The starting design was a 119-residue nanobody (VHH) modelled against a TusA family sulfurtransferase from Actinomycetes.

Target sequence: MPVRPTAEDTPPPAVVVDAGGEPWERVEPLLTRRVEALPRASVLELLATGPGVHTALPGWCAARGHALSAGPRNGAASVFRIAKNTLPAVPSPPEM

Starting nanobody: QVQLVESGGGLVQPGGSLRLSCAASGFTIYSNDMYWVRQAPGKGPEWLSHMSLDGIYAKYTDSVKGRFTISRDNAKNTLYLQMNSLKPDDTAVYYCVAIILGYYAREYWGQGTQVTVSS

The predicted pose of the binder on its target:
């Protein structure tokens, strides 16, 4: 069995956007611009606590073929990670 | 470490039903995009269904829409695919897939579970 790294073994994303408490309406144009500038499959980390972000982000990413993950919600801060163009062009299954 | 283990496959007659399970460890399924993918003999992989974090968004390809339902149990950290009205064309190995986002996007696949639909 090959040794696979855990998610904890990878360094954090190089691109971080701190949107603070801005509402989704303010965050969305910033994300559109910043994600458009990313290389394919690159990861952006979004820090956001504003209203509407948590509920709107999954649909926004899905409509654009971006992958999305979130860390645990502790306190006011929410951490999201977005990878450009990972849906539905995700790579083939591993060799058997 | 990240691990995905599929189960629930088997031999079923056309029109039958199966429920596939995917037990995840090393990460939480409610914080990540989760997918079901199948690969039939001699064909490329087909991405069937996608569930977003917190289950807010779920998507299906046209070939399974209305017949397959993705769901999850966060307490068990387990993803499900309910497959109804199965057809011979559904015969494939079914995989659970997670895309984990660190510095790079990393894909993790389970070993797959065989589903065979035959009269």
């Amino acid at each position: 069995m090959p040794v696979r790294p855990t998610a904890e073994d990878t360094p954090p994303p190089a691109v971080v956007v701190d949107a603070g408490g801005e509402p989704w309406e303010r965050v969305e144009p910033l994300l559109t611009r910043r994600v458009e500038a990313l290389p394919r499959a690159s990861v952006l980390e979004l820090l956001a606590t504003g209203p509407g972000v948590h509920t709107a982000l999954p649909g926004w990413c899905a409509a654009r073929g971006h992958a999305l993950s979130a860390g645990p919600r502790n306190g006011a801060a929410s951490v999201f990670r977005i990878a450009k163009n990972t849906l539905p062009a995700v790579p083939s299954p591993p060799e058997m | 470490q990240v691990q995905l283990v599929e189960s629930g496959g088997g031999l079923v007659q056309p029109g039958g039903s199966l429920r596939l399970s995917c037990a995840a460890s090393g990460f939480t399924i409610y914080s990540n995009d989760m997918y079901w993918v199948r690969q039939a003999p001699g064909k490329g992989p087909e991405w069937l269904s996608h569930m977003s974090l917190d289950g807010i968004y779920a998507k299906y390809t046209d070939s399974v829409k209305g017949r397959f339902t993705i769901s999850r149990d966060n307490a068990k950290n387990t993803l499900y695919l309910q497959m109804n009205s199965l057809k011979p064309d559904d015969t494939a190995v079914y995989y659970c897939v997670a895309i984990i986002l660190g510095y790079y996007a990393r894909e993790y696949w389970g070993q797959g579970t065989q589903v065979t639909v035959s009269s």

All structures and binding changes described here were computed predictions, not observations. Numbering is sequential along each chain rather than by an antibody scheme, and residues belong to the binder unless marked as the target's.

The nanobody sat against the target strand running from A67 to A70. In CDR1, S31 and D33 made backbone hydrogen bonds with target A70 and L68, respectively, while N32 rested on target S69. From CDR2, L53 lay against the same strand and D54 hydrogen-bonded to target H54. In CDR3, L101 bridged this strand and target R81 to A83, and Y103 met the loop around target P11.

## Round 1: I100M

I100, in CDR3, had no lasting contact with the target. Its substitution by methionine was predicted to reduce affinity. The variant could not be placed reliably, which the contacts did not explain, and the starting design remained the running best.

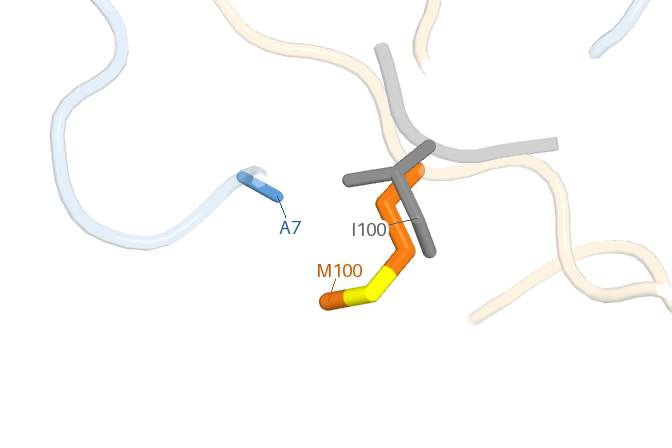
I100M near target A7, with the old side chain gray, the new one orange and the target blue. Only one of the repeated predictions is pictured each time, with dashes for its possible hydrogen bonds; the discussion ignores those that don't recur across predictions.

## Round 2: S52D

S52, in CDR2, only grazed target P58. Predicted affinity after S52D stood below that of the running best. No dependable binding mode emerged, perhaps because a carboxylate is costly to shield from water beside a nonpolar proline ring. Serine stayed.

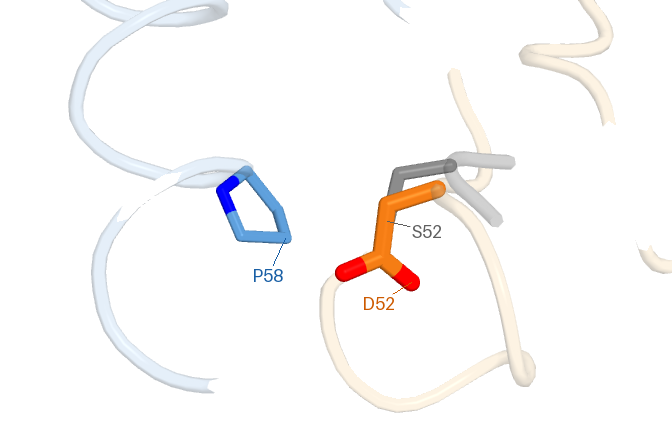
S52D beside target P58.

## Round 3: R106K

R106, in CDR3, made no persistent contact. With lysine there, computed affinity matched the running best. Lysine kept the positive charge and likewise found no partner, and the substitution was not carried forward.

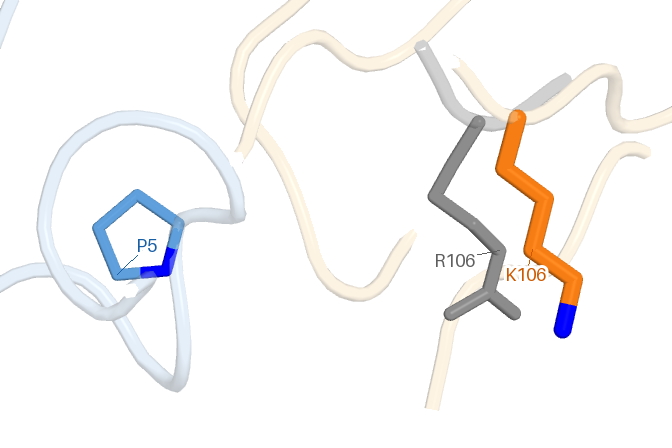
R106K with target P5.

## Round 4: I56K

I56, in CDR2, brushed target H54 and T55. The expected effect of I56K was neither stronger nor weaker binding. The nanobody shifted and lysine formed no steady contact, suggesting that the light isoleucine contacts had contributed little. I56 was retained.

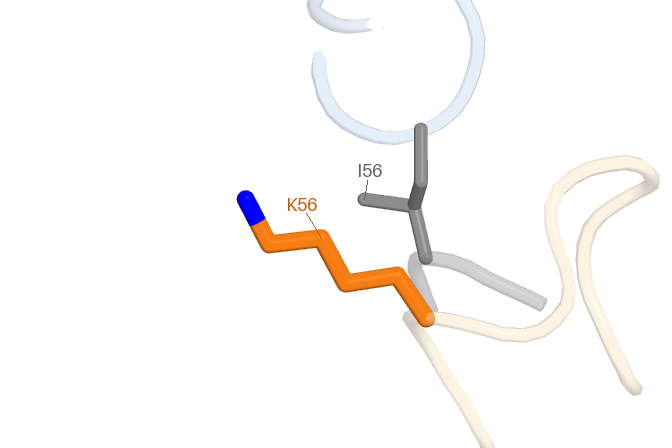
I56K, with the old binder laid onto the new pose.

## Round 5: A105P

A105, in CDR3, lightly touched target A41, V43, A83 and T86. A105P was predicted to enhance affinity and became part of the running best.

Proline packed against target A41 and T86, and the nanobody shifted. N32 and the L101 backbone gained hydrogen bonds to target S69, and Y104 reached target P11. D33 stopped packing against target L68, while L101 lost its contact with target V43 and its bond to target R81. Proline restricts backbone rotation, so it may have helped by shaping the loop as well as by adding nonpolar surface.

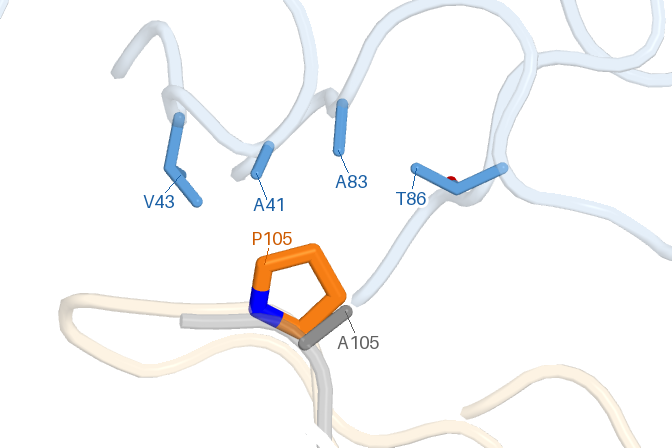
A105P among target A41, V43, A83 and T86, with the old binder laid onto the new pose.

## Round 6: D33E

D33 hydrogen-bonded to the backbone of target L68 and leaned on target L87. Modelled affinity after D33E stood far below that of the running best, so aspartate stayed. The complex was poorly defined. In these surroundings, an extra methylene may have carried the carboxylate out of bonding position.

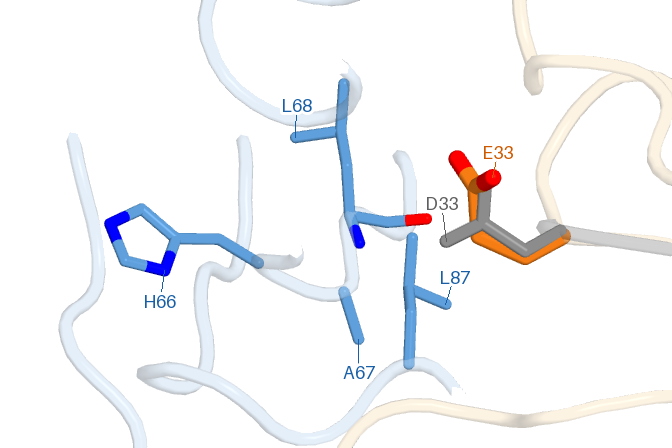
D33E with target H66, A67, L68 and L87.

## Round 7: N32G

N32 hydrogen-bonded to target S69. In the N32G variant, predicted affinity fell sharply, and it was dropped. No convincing placement was found. Glycine removes the polar side chain and loosens the backbone, and either could have unsettled CDR1.

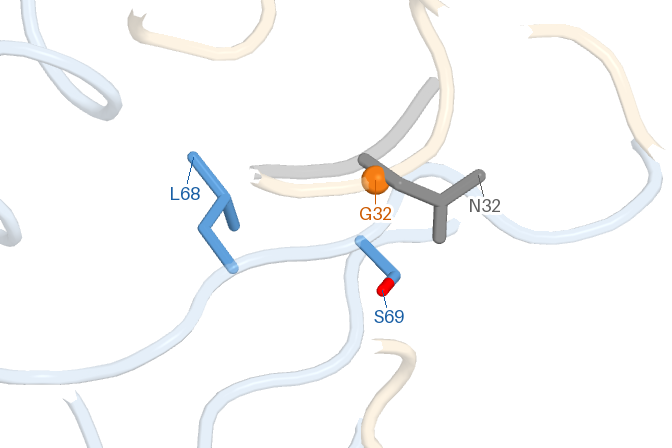
N32G beside target L68 and S69.

## Round 8: S31L

S31 held target A70 through a bond between backbones. The predicted effect of S31L was stronger binding, and it joined A105P in the running best.

Leucine kept that bond and added packing against target A70, a plausible nonpolar gain at no cost to backbone pairing. Elsewhere, L53 reached target F80, and D54 left target P58 to pack against and hydrogen-bond with target H54.

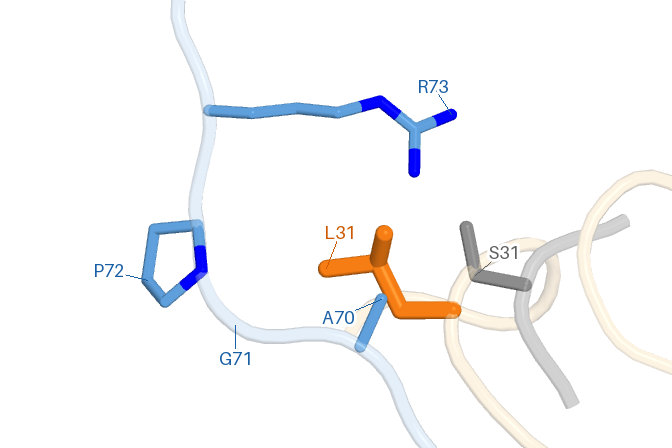
S31L alongside target A70, G71, P72 and R73.

## Round 9: L31T/D54Y/Y57A

L31 engaged target A70. In CDR2, D54 bonded to target H54 and formed a salt bridge with target R73, while Y57 covered target P58, G59 and A62. Together the substitutions were predicted to reduce affinity greatly, and none was kept. The binding mode became uncertain. Losing the charge pair or the nonpolar packing could have been responsible, but their effects could not be separated.

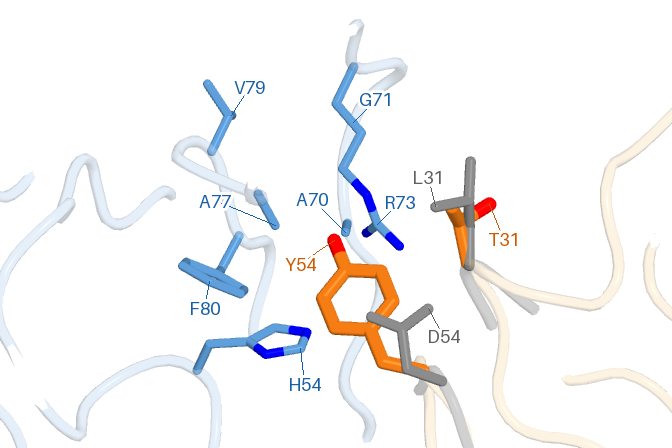
L31T and D54Y with target H54, A70, R73 and F80.

## Round 10: L101I

L101 nestled against target A67 to S69 and R81 to A83, with its backbone bonded to target S69. Computed affinity after L101I stood far below that of the running best, and leucine stayed. The variant had no reliable placement. Because the two residues are isomers, the site appeared sensitive to shape.

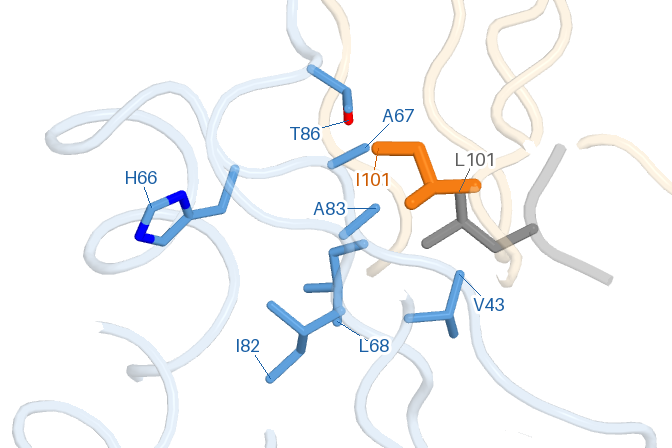
L101I among target V43, A67, L68, I82 and A83.

## Round 11: D33E

D33 still contacted target L87 and the backbone of target L68 when D33E was tried again, now alongside L31. Predicted affinity decreased steeply relative to the running best, which was unchanged. Again no clear complex formed in the model, so L31 evidently did not accommodate the longer acid.

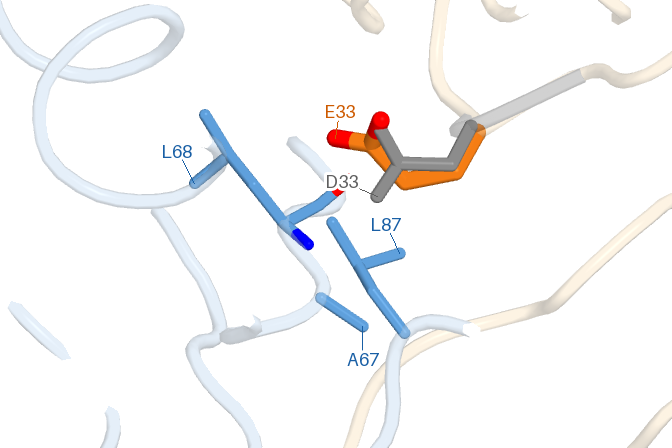
D33E near target A67, L68 and L87.

## Round 12: D33R/L101T/Y104D

D33 and L101 both gripped the target strand around L68, and Y104 rested on target P11. The expected effect of the combination was much weaker binding, and it was discarded. Its orientation was unresolved. Charge reversal at 33, a hydroxyl in the largely nonpolar site at 101 and loss of the ring at 104 were all possible causes.

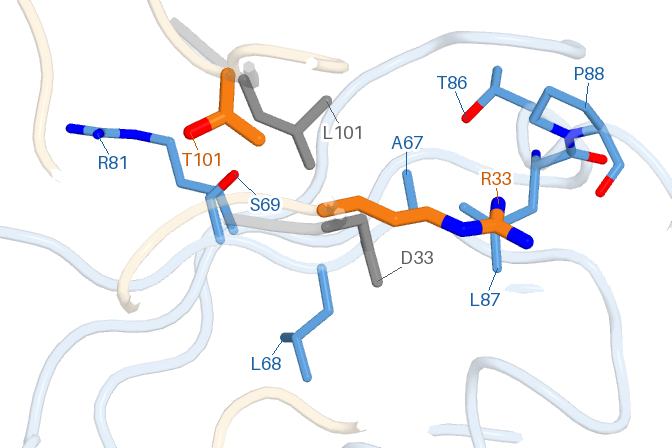
L101T and D33R with target A67, L68, S69, R81 and L87.

## Round 13: N32T/D33I/S52K

N32 and D33 bonded to target S69 and L68, respectively, and S52 skimmed target P58. This set was predicted to be strongly affinity-reducing and was not kept. No trustworthy pose emerged. Isoleucine cannot hydrogen-bond through its side chain, although the other substitutions may have mattered as much.

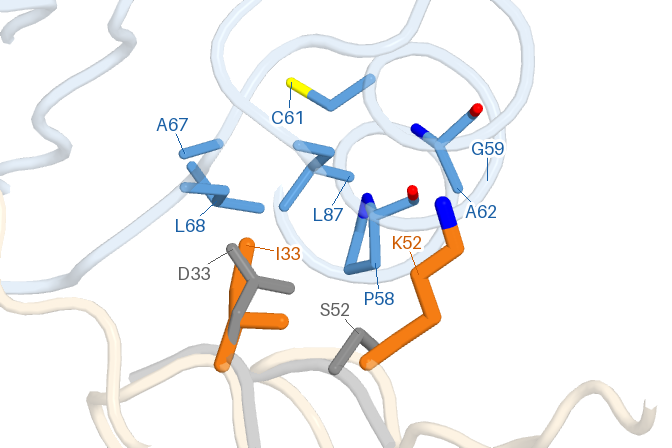
D33I and S52K with target P58, A62, L68 and L87.

## Round 14: L53F

L53 packed against target L68, A70 and F80. Predicted affinity after L53F stood far below that of the running best, so leucine remained.

Phenylalanine touched the same residues, but contacts changed elsewhere. N32 lost its bond to target S69, and D33 and Y35 lost their packing against target L87 and P88. In exchange, D33 packed against target L68, S52 met target P58 and the L101 backbone bonded to target R81. The larger ring probably fitted only at the expense of its neighbours.

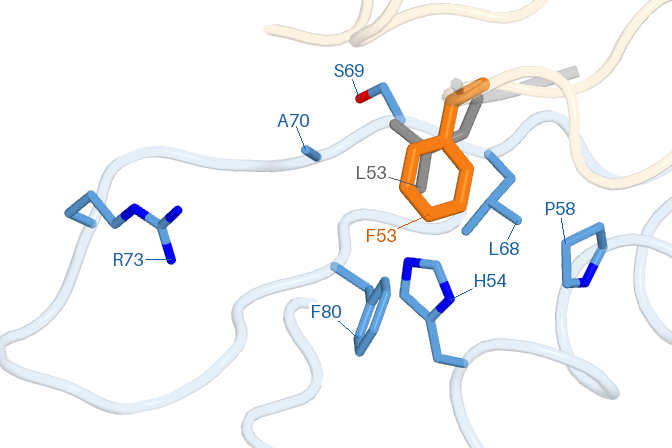
L53F among target P58, L68, A70 and F80.

## Round 15: N32E/L101F/G102Y

N32 bonded to target S69, L101 lay across the target strands, and the adjacent G102 grazed target V43 and R81. The variant's computed affinity dropped far below the running best, and it was set aside. It could not be positioned with confidence. Adjacent aromatic rings may have crowded CDR3, though the new charge at 32 was another candidate.

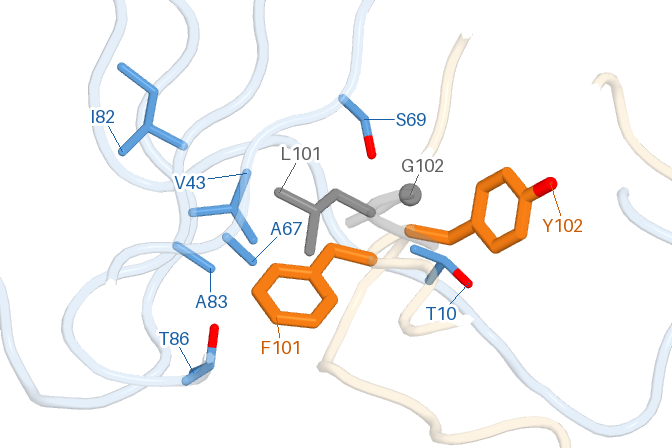
L101F and G102Y with target V43, A67, S69, I82 and A83.

## Round 16: L31R/G102N/R106I

L31 lay on target A70, G102 sat at the edge of target V43 and R81, and R106 had no steady partner. The modelled effect of replacing them was much weaker binding, and the running best stood. With no settled structure, the cause was unclear; the loop may have needed glycine's small size or flexibility.

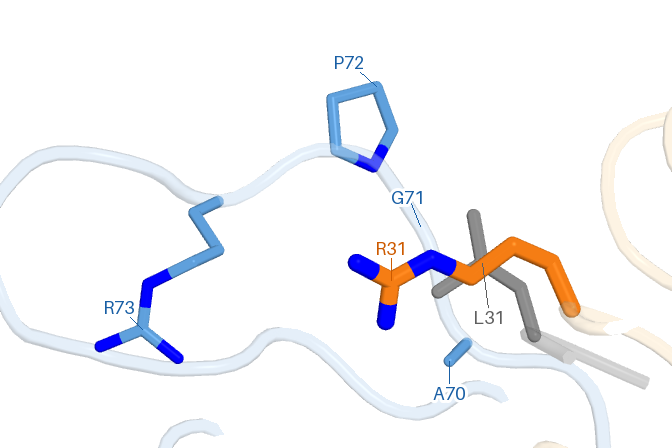
L31R beside target A70, G71, P72 and R73.

## Round 17: N32H/D33E/L101V

N32 and the L101 backbone bonded to target S69, D33 bonded to target L68, and the L101 side chain spanned the target strands. The combination was predicted to enhance affinity and became the running best.

H32 kept the bond to target S69 and added packing there. E33 kept the bond to the target L68 backbone while lying against target A67, L68 and L87. V101 preserved its backbone bond and traded target I82 for V43. Elsewhere, H50 gained target L87 and P105 lost target A41.

D33E alone had twice been strongly disfavored, so its effect depended on its partners. Perhaps the smaller valine made room for glutamate near target A67, but no single substitution could be credited.

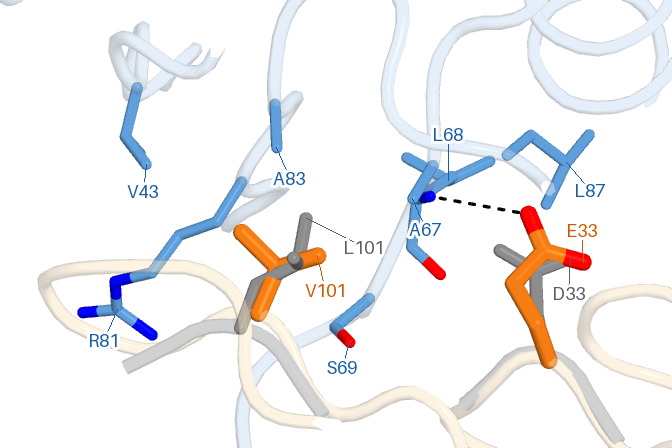
L101V and D33E with target V43, A67, L68, S69 and L87.

## Round 18: L31N/L53K/G102R

L31 contacted target A70, L53 lay against target P58, L68, A70 and F80, and G102 brushed target V43 and R81. Predicted affinity after these substitutions stood far below that of the running best, and they were rejected. No credible binding mode remained. Polar groups had replaced both leucines, and arginine near target R81 may have added repulsion.

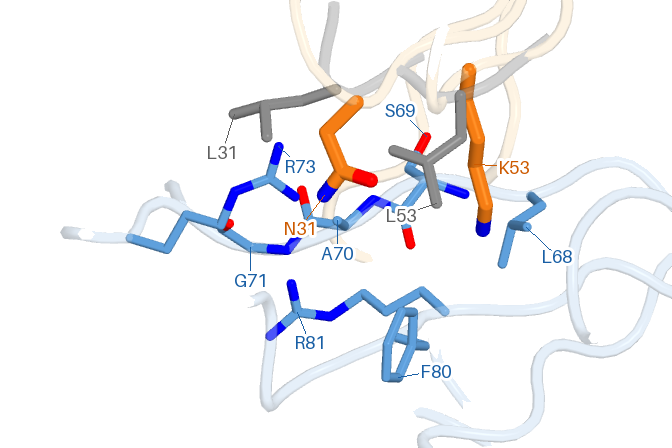
L53K and L31N with target L68, A70, R73 and F80.

## What the predictions favored

The best design overall came from round 17 and carried S31L/N32H/D33E/L101V/A105P. Its interface was modelled with confidence, and its predicted binding was far stronger than at the start.

Final sequence: QVQLVESGGGLVQPGGSLRLSCAASGFTIYLHEMYWVRQAPGKGPEWLSHMSLDGIYAKYTDSVKGRFTISRDNAKNTLYLQMNSLKPDDTAVYYCVAIIVGYYPREYWGQGTQVTVSS

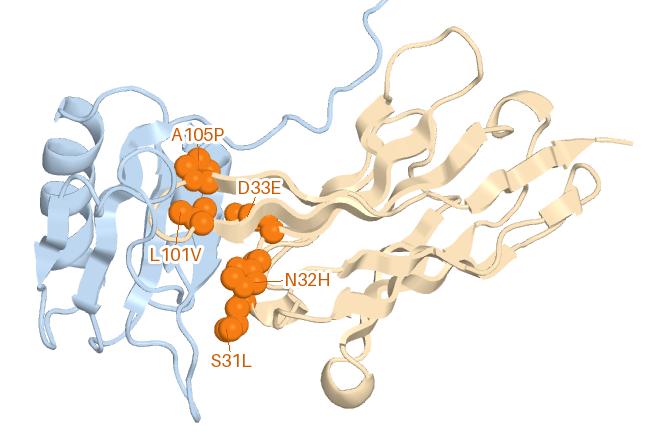
The final complex, with the target pale blue, the binder pale orange and side chains that differ from the start as orange spheres.

The predictions favored hydrogen bonds along target L68 to A70, surrounded by closely fitted nonpolar groups. That meant leucine at binder position 31, a side chain at 32 able to bond to target S69, an acid at 33, leucine at 53 and a suitably shaped aliphatic residue at 101. Positions 32, 33 and 101 were best treated as a unit, since E33 was favored only alongside H32 and V101. Around this core, proline suited position 105, D54 paired with target H54 and R73, Y57 covered target P58 and A62, and Y35 held the loop at target L87 to V90.

The predictions disfavored methionine at 100, aspartate at 52, glycine at 32, phenylalanine at 53 and isoleucine at 101. Combinations that made position 31 polar, removed the acid at 33 or enlarged G102 also fared poorly, although those changes were not tested alone on the running best.